# Side-chain changes in a minibinder against a DUF7204 domain-containing protein

Target, a DUF7204 domain-containing protein: MQYKVITYFDNMEDEVEIYDSKDEAIKRLHHLRGVKYRNLRLYKVEIEEVKESRDIINKPAVPQYVADWYEDIKEDFENKLFGYIRNFHIYKSRGESKDFNFWFDNTKNAIKTLINMHQFGYEVEKEKRYAVRIRNLDNEATYLNYDNFRETWVFYSRDNTDRFRTNHTREELESNGFGWVFDCEGIEVEEVE

Starting binder: GPSNDAQIDALVAAVRRFFRAPLPPERRERERRRLRARIDRYEREGIIRPTMARALRTVADLA

Computed backbone of the complex, before any changes:
């Protein structure tokens, strides 16, 4: 029987610690609430009993550039990982692989993530998608759609289909001249994923 | 610098050997504590940078 001690920052999951003993998990919970995060209102700590699932050991979801770095070195993972750790200060100063080097330096559990990618596989982080509509219309055809058949942008229904795509990435919107929707008072942008 | 390089190489090699080692659980915990203490000291003394220290501690904890 295992127990998770879960730390949330601003209602987002920040850290998860696993204990084989309920008593040890409760002791950790009280320490985090009463000492580490005392009077830090954005931090919340909870305890959950672990169901018999793989919730504890999940495939990491990583940015594409982390996946790319890993794929380049996975056939010699240990040598490349330890070599990278040993020489990181050199790589950082040269500016090579800037996105990966920044991620490695600024991600709390970068090494754990890389090891878990090698052990369990990984998924590339899904890009956030948005539905975009004009506010205050009584017409249901108020959502920005791309018509894949006619290859044009139109207003149509909320339903995301193969022909009429209603759910868009920020990059898709910006590259097609709709970047203004994110800062436009008459437009409602709803995150759909 | 050059004088720190040998210490760094030795520390990285020690952590790597520990990561591979088939040790009984009780001995594994003793060796983990010794390695973490060495990593902490090297960071405190400026022999290794904080990023390297964090990486080596993480590897030692996962072993």
């Amino acid at each position: 029987m295992q127990y998770k001690v879960i730390t949330y920052f601003d209602n987002m999951e920040d850290e998860v610690e696993i204990y084989d003993s309920k008593d040890e998990a409760i002791k950790r919970l009280h320490h985090l609430r009463g000492v580490k995060y005392r009077n830090l209102r954005l931090y919340k700590v909870e305890i959950e009993e672990v169901k018999e699932s793989r919730d504890i050991i999940n495939k990491p979801a990583v940015p594409q550039y982390v996946a790319d770095w890993y794929e380049d070195i996975k056939e010699d993972f240990e040598n490349k990982l330890f070599g990278y750790i040993r020489n990181f200060h050199i790589y950082k100063s040269r500016g090579e692989s800037k996105d990966f080097n920044f991620w490695f330096d600024n991600t709390k559990n970068a090494i754990k993530t890389l090891i878990n990618m090698h052990q369990f596989g990984y998924e590339v982080e899904k890009e956030k998608r948005y539905a975009v509509r004009i506010r205050n219309l009584d017409n249901e055809a108020t959502y920005l759609n791309y018509d894949n058949f006619r290859e044009t942008w139109v207003f149509y229904s909320r339903d995301n289909t193969d022909r009429f795509r209603t759910n868009h990435t920020r990059e898709e919107l910006e590259s097609n001249g709709f970047g203004w929707v994110f800062d436009c008072e008459g437009i409602e942008v709803e995150e759909v994923e | 610098g050059p004088s720190n390089d040998a210490q760094i190489d030795a520390l990285v090699a020690a952590v790597r050997r520990f990561f591979r080692a088939p040790l009984p659980p009780e001995r594994r915990e003793r060796e983990r504590r010794r390695l973490r203490a060495r990593i902490d000291r090297y960071e405190r003394e400026g022999i290794i940078r904080p990023t390297m220290a964090r990486a080596l501690r993480t590897v030692a904890d996962l072993a």

All structures and binding effects described here were predicted by computer, not measured in a laboratory.

## Step 1: R16I

In the binder's first helix, R16 lay against target E78, N79 and F82, forming a salt bridge with E78 and a hydrogen bond with N79. Replacing it with isoleucine had a negative predicted effect. The variant could not be placed reliably on the target, perhaps because a short hydrocarbon lacks arginine's reach and polar tip.

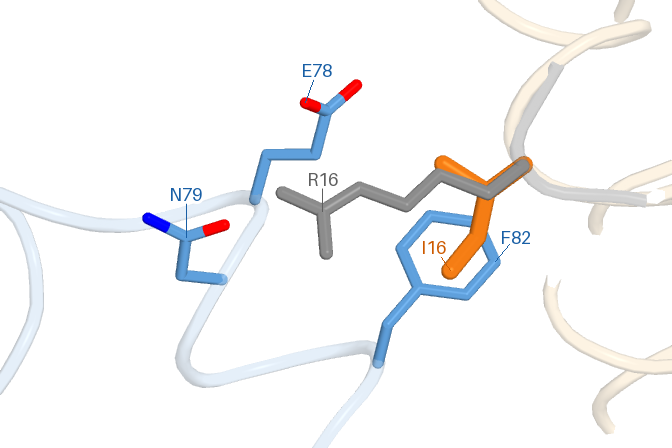
R16I overlaid on the earlier pose, with the old side chain in gray, the new one in orange and target E78, N79 and F82 in blue. Each close-up shows one of several predicted models, with close polar atoms joined by dashes; the text follows the consensus of the predictions, so the two can differ.

## Step 2: V12G + R20N

Also in helix 1, V12 touched target R86, while R20 paired with target E78. The double change scored below the starting design, and its position on the target was uncertain. Glycine removes a packing surface and tends to weaken helices, but its effect could not be separated from that of N20.

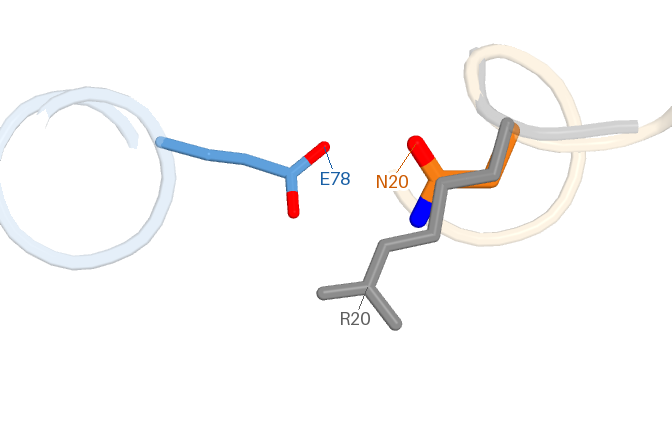
R20N superimposed on the earlier pose beside target E78.

## Step 3: R16L

This time leucine replaced the arginine that met target E78, N79 and F82. It underperformed the starting design in silico and gave no dependable pose. Leucine suits helices better than isoleucine does, so the shared problem was probably the loss of a long, hydrogen-bonding side chain.

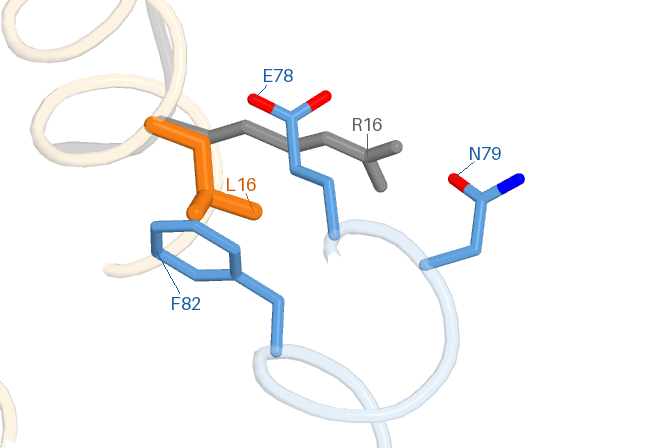
R16L overlaid on the earlier pose with target E78, N79 and F82.

## Step 4: D5Q + L56K

Binder D5, early in helix 1, formed a salt bridge with target R86, and L56 in helix 3 rested on target I85. The variant ranked lower than the starting design, with no clear binding geometry. Removing a charge partner of R86 or putting a charge against hydrophobic I85 could each have been responsible.

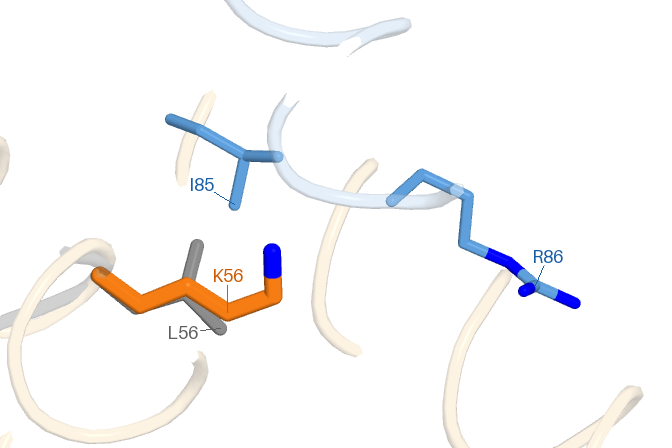
L56K superimposed on the earlier pose near target I85 and R86.

## Step 5: F19W + V59M

F19 in helix 1 contacted target F82 and I115, and V59 in helix 3 touched F82. With both enlarged, the design scored far above the start and became the best design so far.

W19 kept the phenylalanine's partners, while M59 reached target L81, I85 and I111 as well as F82. Binder V15 also came against F82, although A55 lost touch with target I111. The larger side chains likely filled this hydrophobic patch more completely, but neither was tested alone.

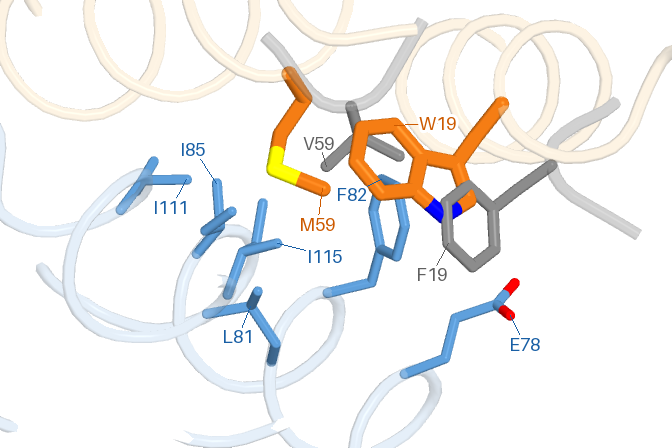
F19W + V59M with target E78, L81, F82, I85, I111 and I115.

## Step 6: D5E + I8L

Binder D5 and I8 both met target R86, through a salt bridge and through packing, respectively. The predicted effect of these conservative changes was strongly negative.

E5 and L8 preserved those interactions, and binder R20 and M52 gained contacts with target N79 and I85. However, binder R16 lost its salt bridge to target E78, R49 left target H89, and T51 lost its hydrogen bond to target D105. That pattern suggested a shift in how the whole binder sat.

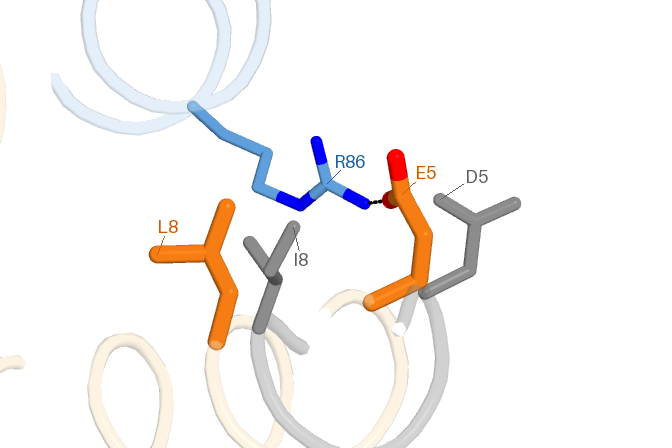
D5E + I8L beside target R86.

## Step 7: I8L

Here only I8, which leaned on target R86, was changed. The result was far inferior by the score to the step 5 design, so D5E was not needed for a large drop.

L8 still touched R86, and binder M52 and L62 gained packing on target I85 and I115. The R16 salt bridge and T51 hydrogen bond disappeared again, along with binder A55's contact with I85. Isoleucine's branching near the backbone may have helped seat the helices, though the local contacts did not explain the loss.

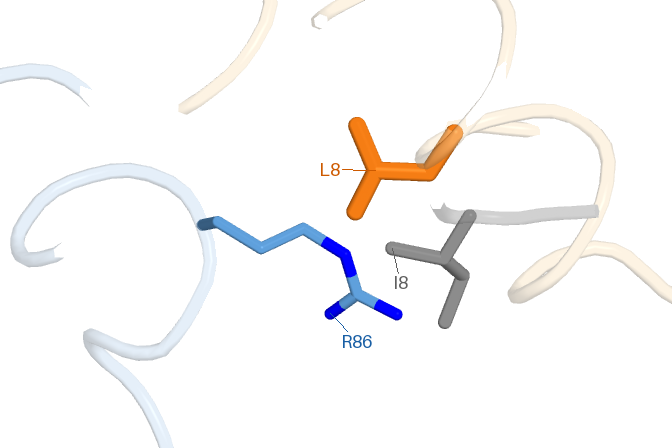
I8L next to target R86.

## Step 8: R20E

Changing R20 to glutamate reversed the charge of a residue that formed a salt bridge with target E78. This variant outperformed the step 5 design in silico and was carried forward.

E20 sat near the like-charged E78, and binder R16 also lost its salt bridge to that residue. Meanwhile, W19 gained a hydrogen bond to E78, and binder A55 settled against target F104 and I111. The benefit was probably indirect, with a rearrangement outweighing the repulsion. Neither salt bridge to E78 appeared essential.

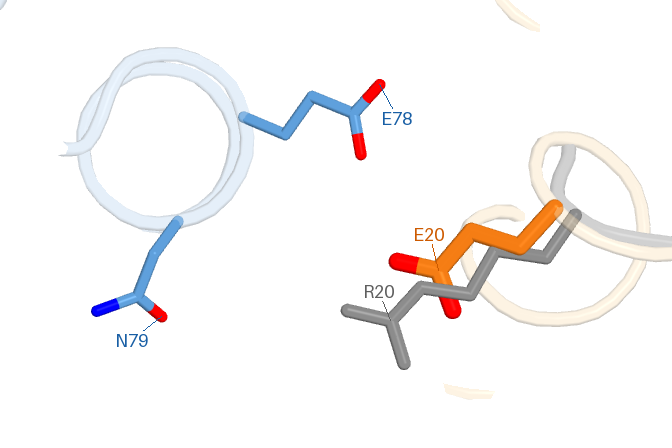
R20E with target E78 and N79.

## Step 9: I8Q

Glutamine took the place of the isoleucine lying against target R86. The design ranked far lower than the best design so far, and no trustworthy complex emerged. A flexible, polar side chain presumably made a poor substitute for isoleucine's compact shape.

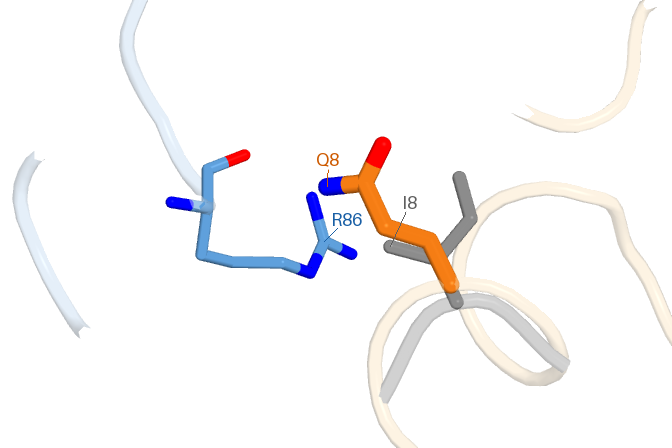
I8Q overlaid on the earlier pose near target R86.

## Step 10: D9G + V12I

In helix 1, D9 had a salt bridge to target R86, and V12 nestled against target F82 and R86. Changing both gave a strongly negative predicted effect and left the pose unresolved. Glycine removed the charge and may have loosened the helix, while isoleucine may have crowded the interface. Either could have mattered.

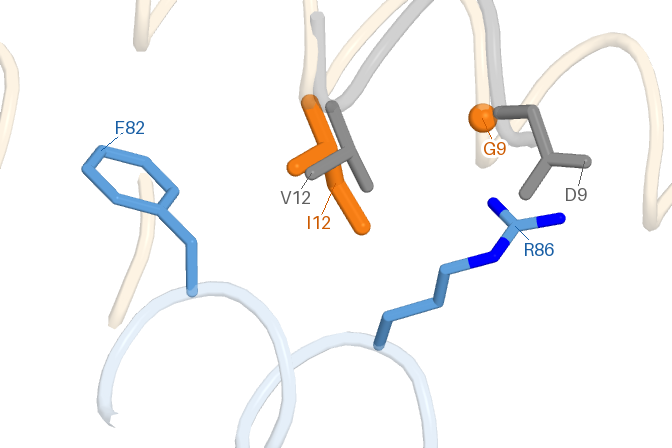
D9G + V12I with target F82 and R86.

## Step 11: I8Y

This step exchanged I8, still packed against target R86, for tyrosine. It scored far below the step 8 design and had no reliable placement. Aromatic rings can stack on arginine, but this one may not have fitted a site that seemed sensitive even to leucine's shape.

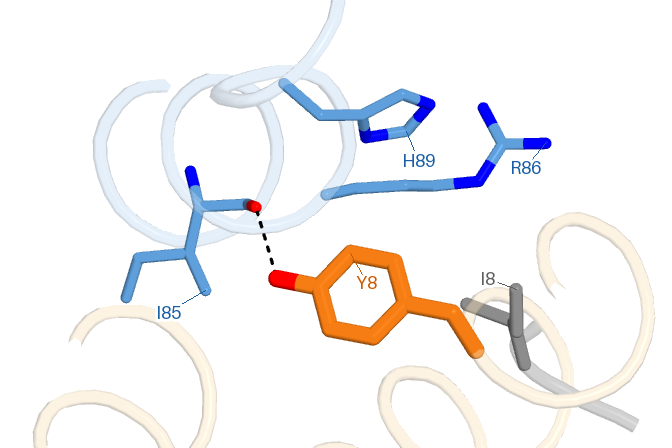
I8Y with target I85, R86 and H89.

## Step 12: I8K + R16Q

Before these changes, I8 touched target R86, and R16 contacted target E78, N79 and F82, hydrogen bonding to N79. The pair underperformed the step 8 design by a wide margin in silico.

K8 hydrogen bonded to the backbone of R86, and Q16 kept the N79 bond and F82 contact but no longer touched E78. Binder M52 gained packing on target I85, while D5 lost its salt bridge to R86. Lysine may have disturbed the charges around R86, although Q16 could also have contributed.

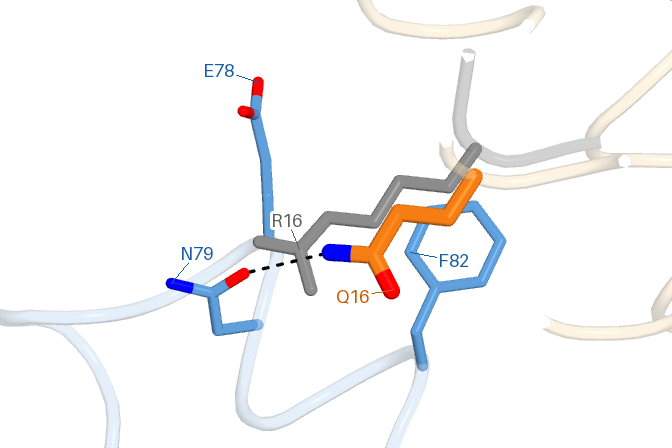
R16Q with target E78, N79 and F82.

## Step 13: I8L + E20D

Leucine again replaced I8 beside target R86, while E20, near target E78, was shortened to aspartate. The variant was far inferior by the score to the best design so far, and its pose was uncertain. Since I8L alone had already caused a large drop, little could be inferred about D20.

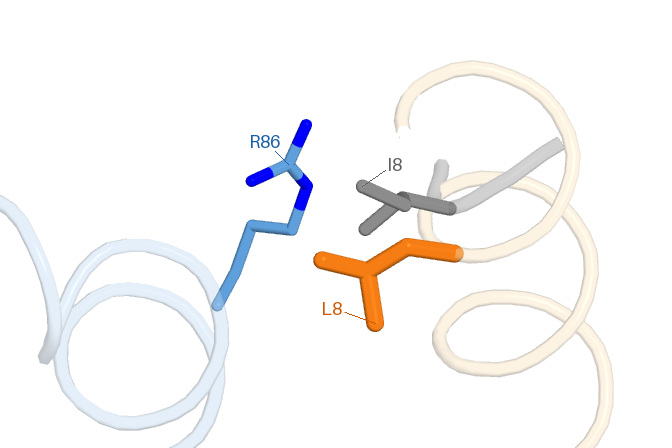
I8L beside target R86.

## Step 14: V15T + R49I

V15 in helix 1 touched target F82, and R49, in the loop before helix 3, lay on target H89. The combination ranked higher than the step 8 design and replaced it as the best design so far.

T15, similar in shape to valine, stayed on F82, while I49 packed against target F88, H89 and K92. Binder D5 added a backbone hydrogen bond with target R86, and R54 lost its salt bridge to target D105. Broader packing and removal of a positive charge near K92 plausibly helped, but R49I was not tested apart from V15T.

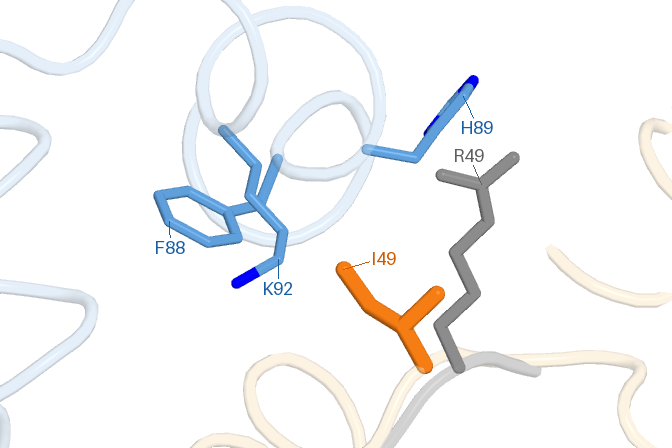
R49I with target F88, H89 and K92.

## Step 15: W19L + M52K

W19 hydrogen bonded to target E78 and covered target F82 and I115, whereas M52 in helix 3 only grazed target I85, R86, F88 and H89. The changed design scored far below the step 14 design, with no convincing pose. Leucine gave up tryptophan's broad ring and hydrogen bond donor, and lysine brought a positive charge toward R86. Both were plausible causes.

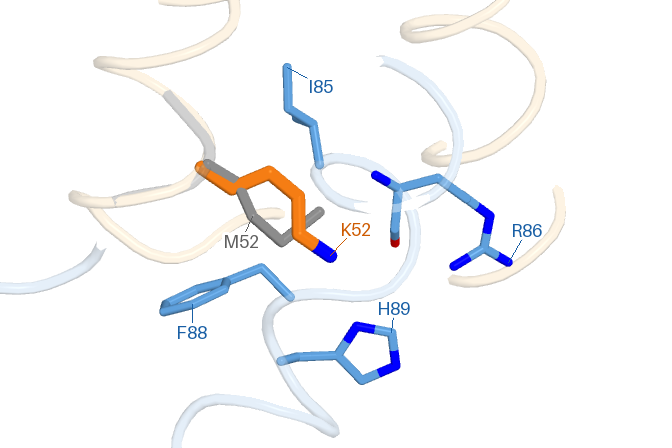
M52K overlaid on the earlier pose with target I85, R86, F88 and H89.

## Step 16: T51L + R54Q

In helix 3, T51 sat against target F88 and F104 and hydrogen bonded to target D105. R54 bonded to the D105 backbone and touched target K108. The predicted effect of replacing both was strongly negative, and the binder's placement became unclear. Losing threonine's hydroxyl, arginine's reach or both may have weakened the anchoring at D105.

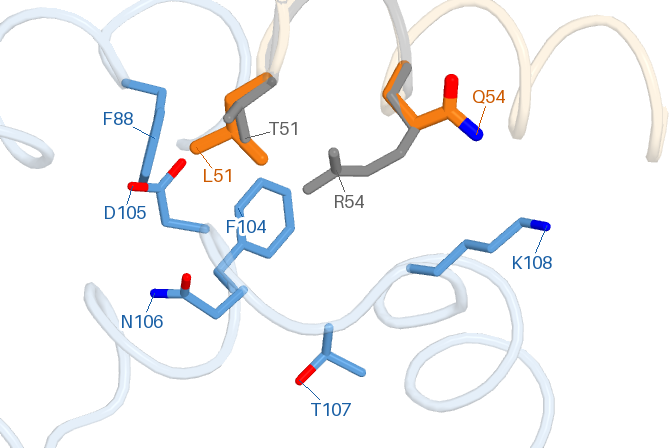
T51L + R54Q superimposed on the earlier pose with target F88, F104, D105, N106, T107 and K108.

## The resulting design

The step 14 design was the best overall, carrying V15T + F19W + R20E + R49I + V59M. It ranked far higher than the start and had a confidently predicted interface.

Final binder: GPSNDAQIDALVAATRRFWEAPLPPERRERERRRLRARIDRYEREGIIIPTMARALRTMADLA

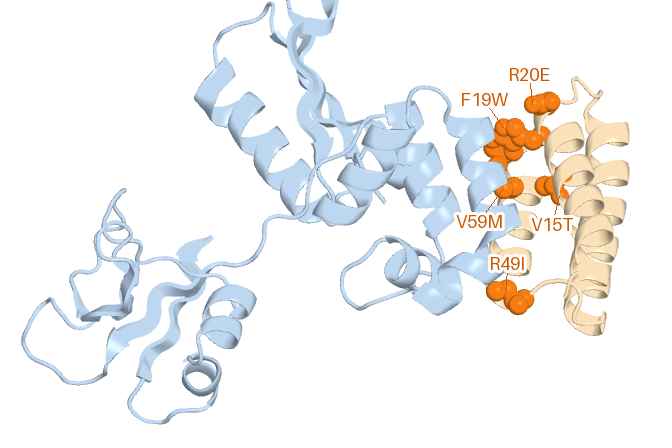
The final complex, with the target in pale blue, the binder in pale orange and side chains that differ from the start as orange spheres.

## What the predictions favored for this target

The predictions favored generous hydrophobic coverage of target L81, F82, I85, I111 and I115. Binder W19 and M59 supplied it together, supported by V12, T15, A55, L56 and T58. Nearby, nonpolar I49 met target F88, H89 and K92.

Around target R86, the favored arrangement was acidic D5 and D9 with compact, branched I8 and V12. Position 8 looked especially selective, since leucine, glutamine and tyrosine each caused a large predicted loss alone. Hydrogen bonds completed the interface, running from binder R16 to target N79, W19 to target E78, and T51 and R54 to target D105. Glutamate was preferred over arginine at position 20, so matching charges with E78 was an unreliable guide.

The clearest things to avoid were replacing I8 and making position 16 aliphatic. Glycine at 9 or 12, lysine at 52 or 56, a smaller residue at 19, and replacement of T51 and R54 also accompanied predicted losses, although each was seen only in a paired change.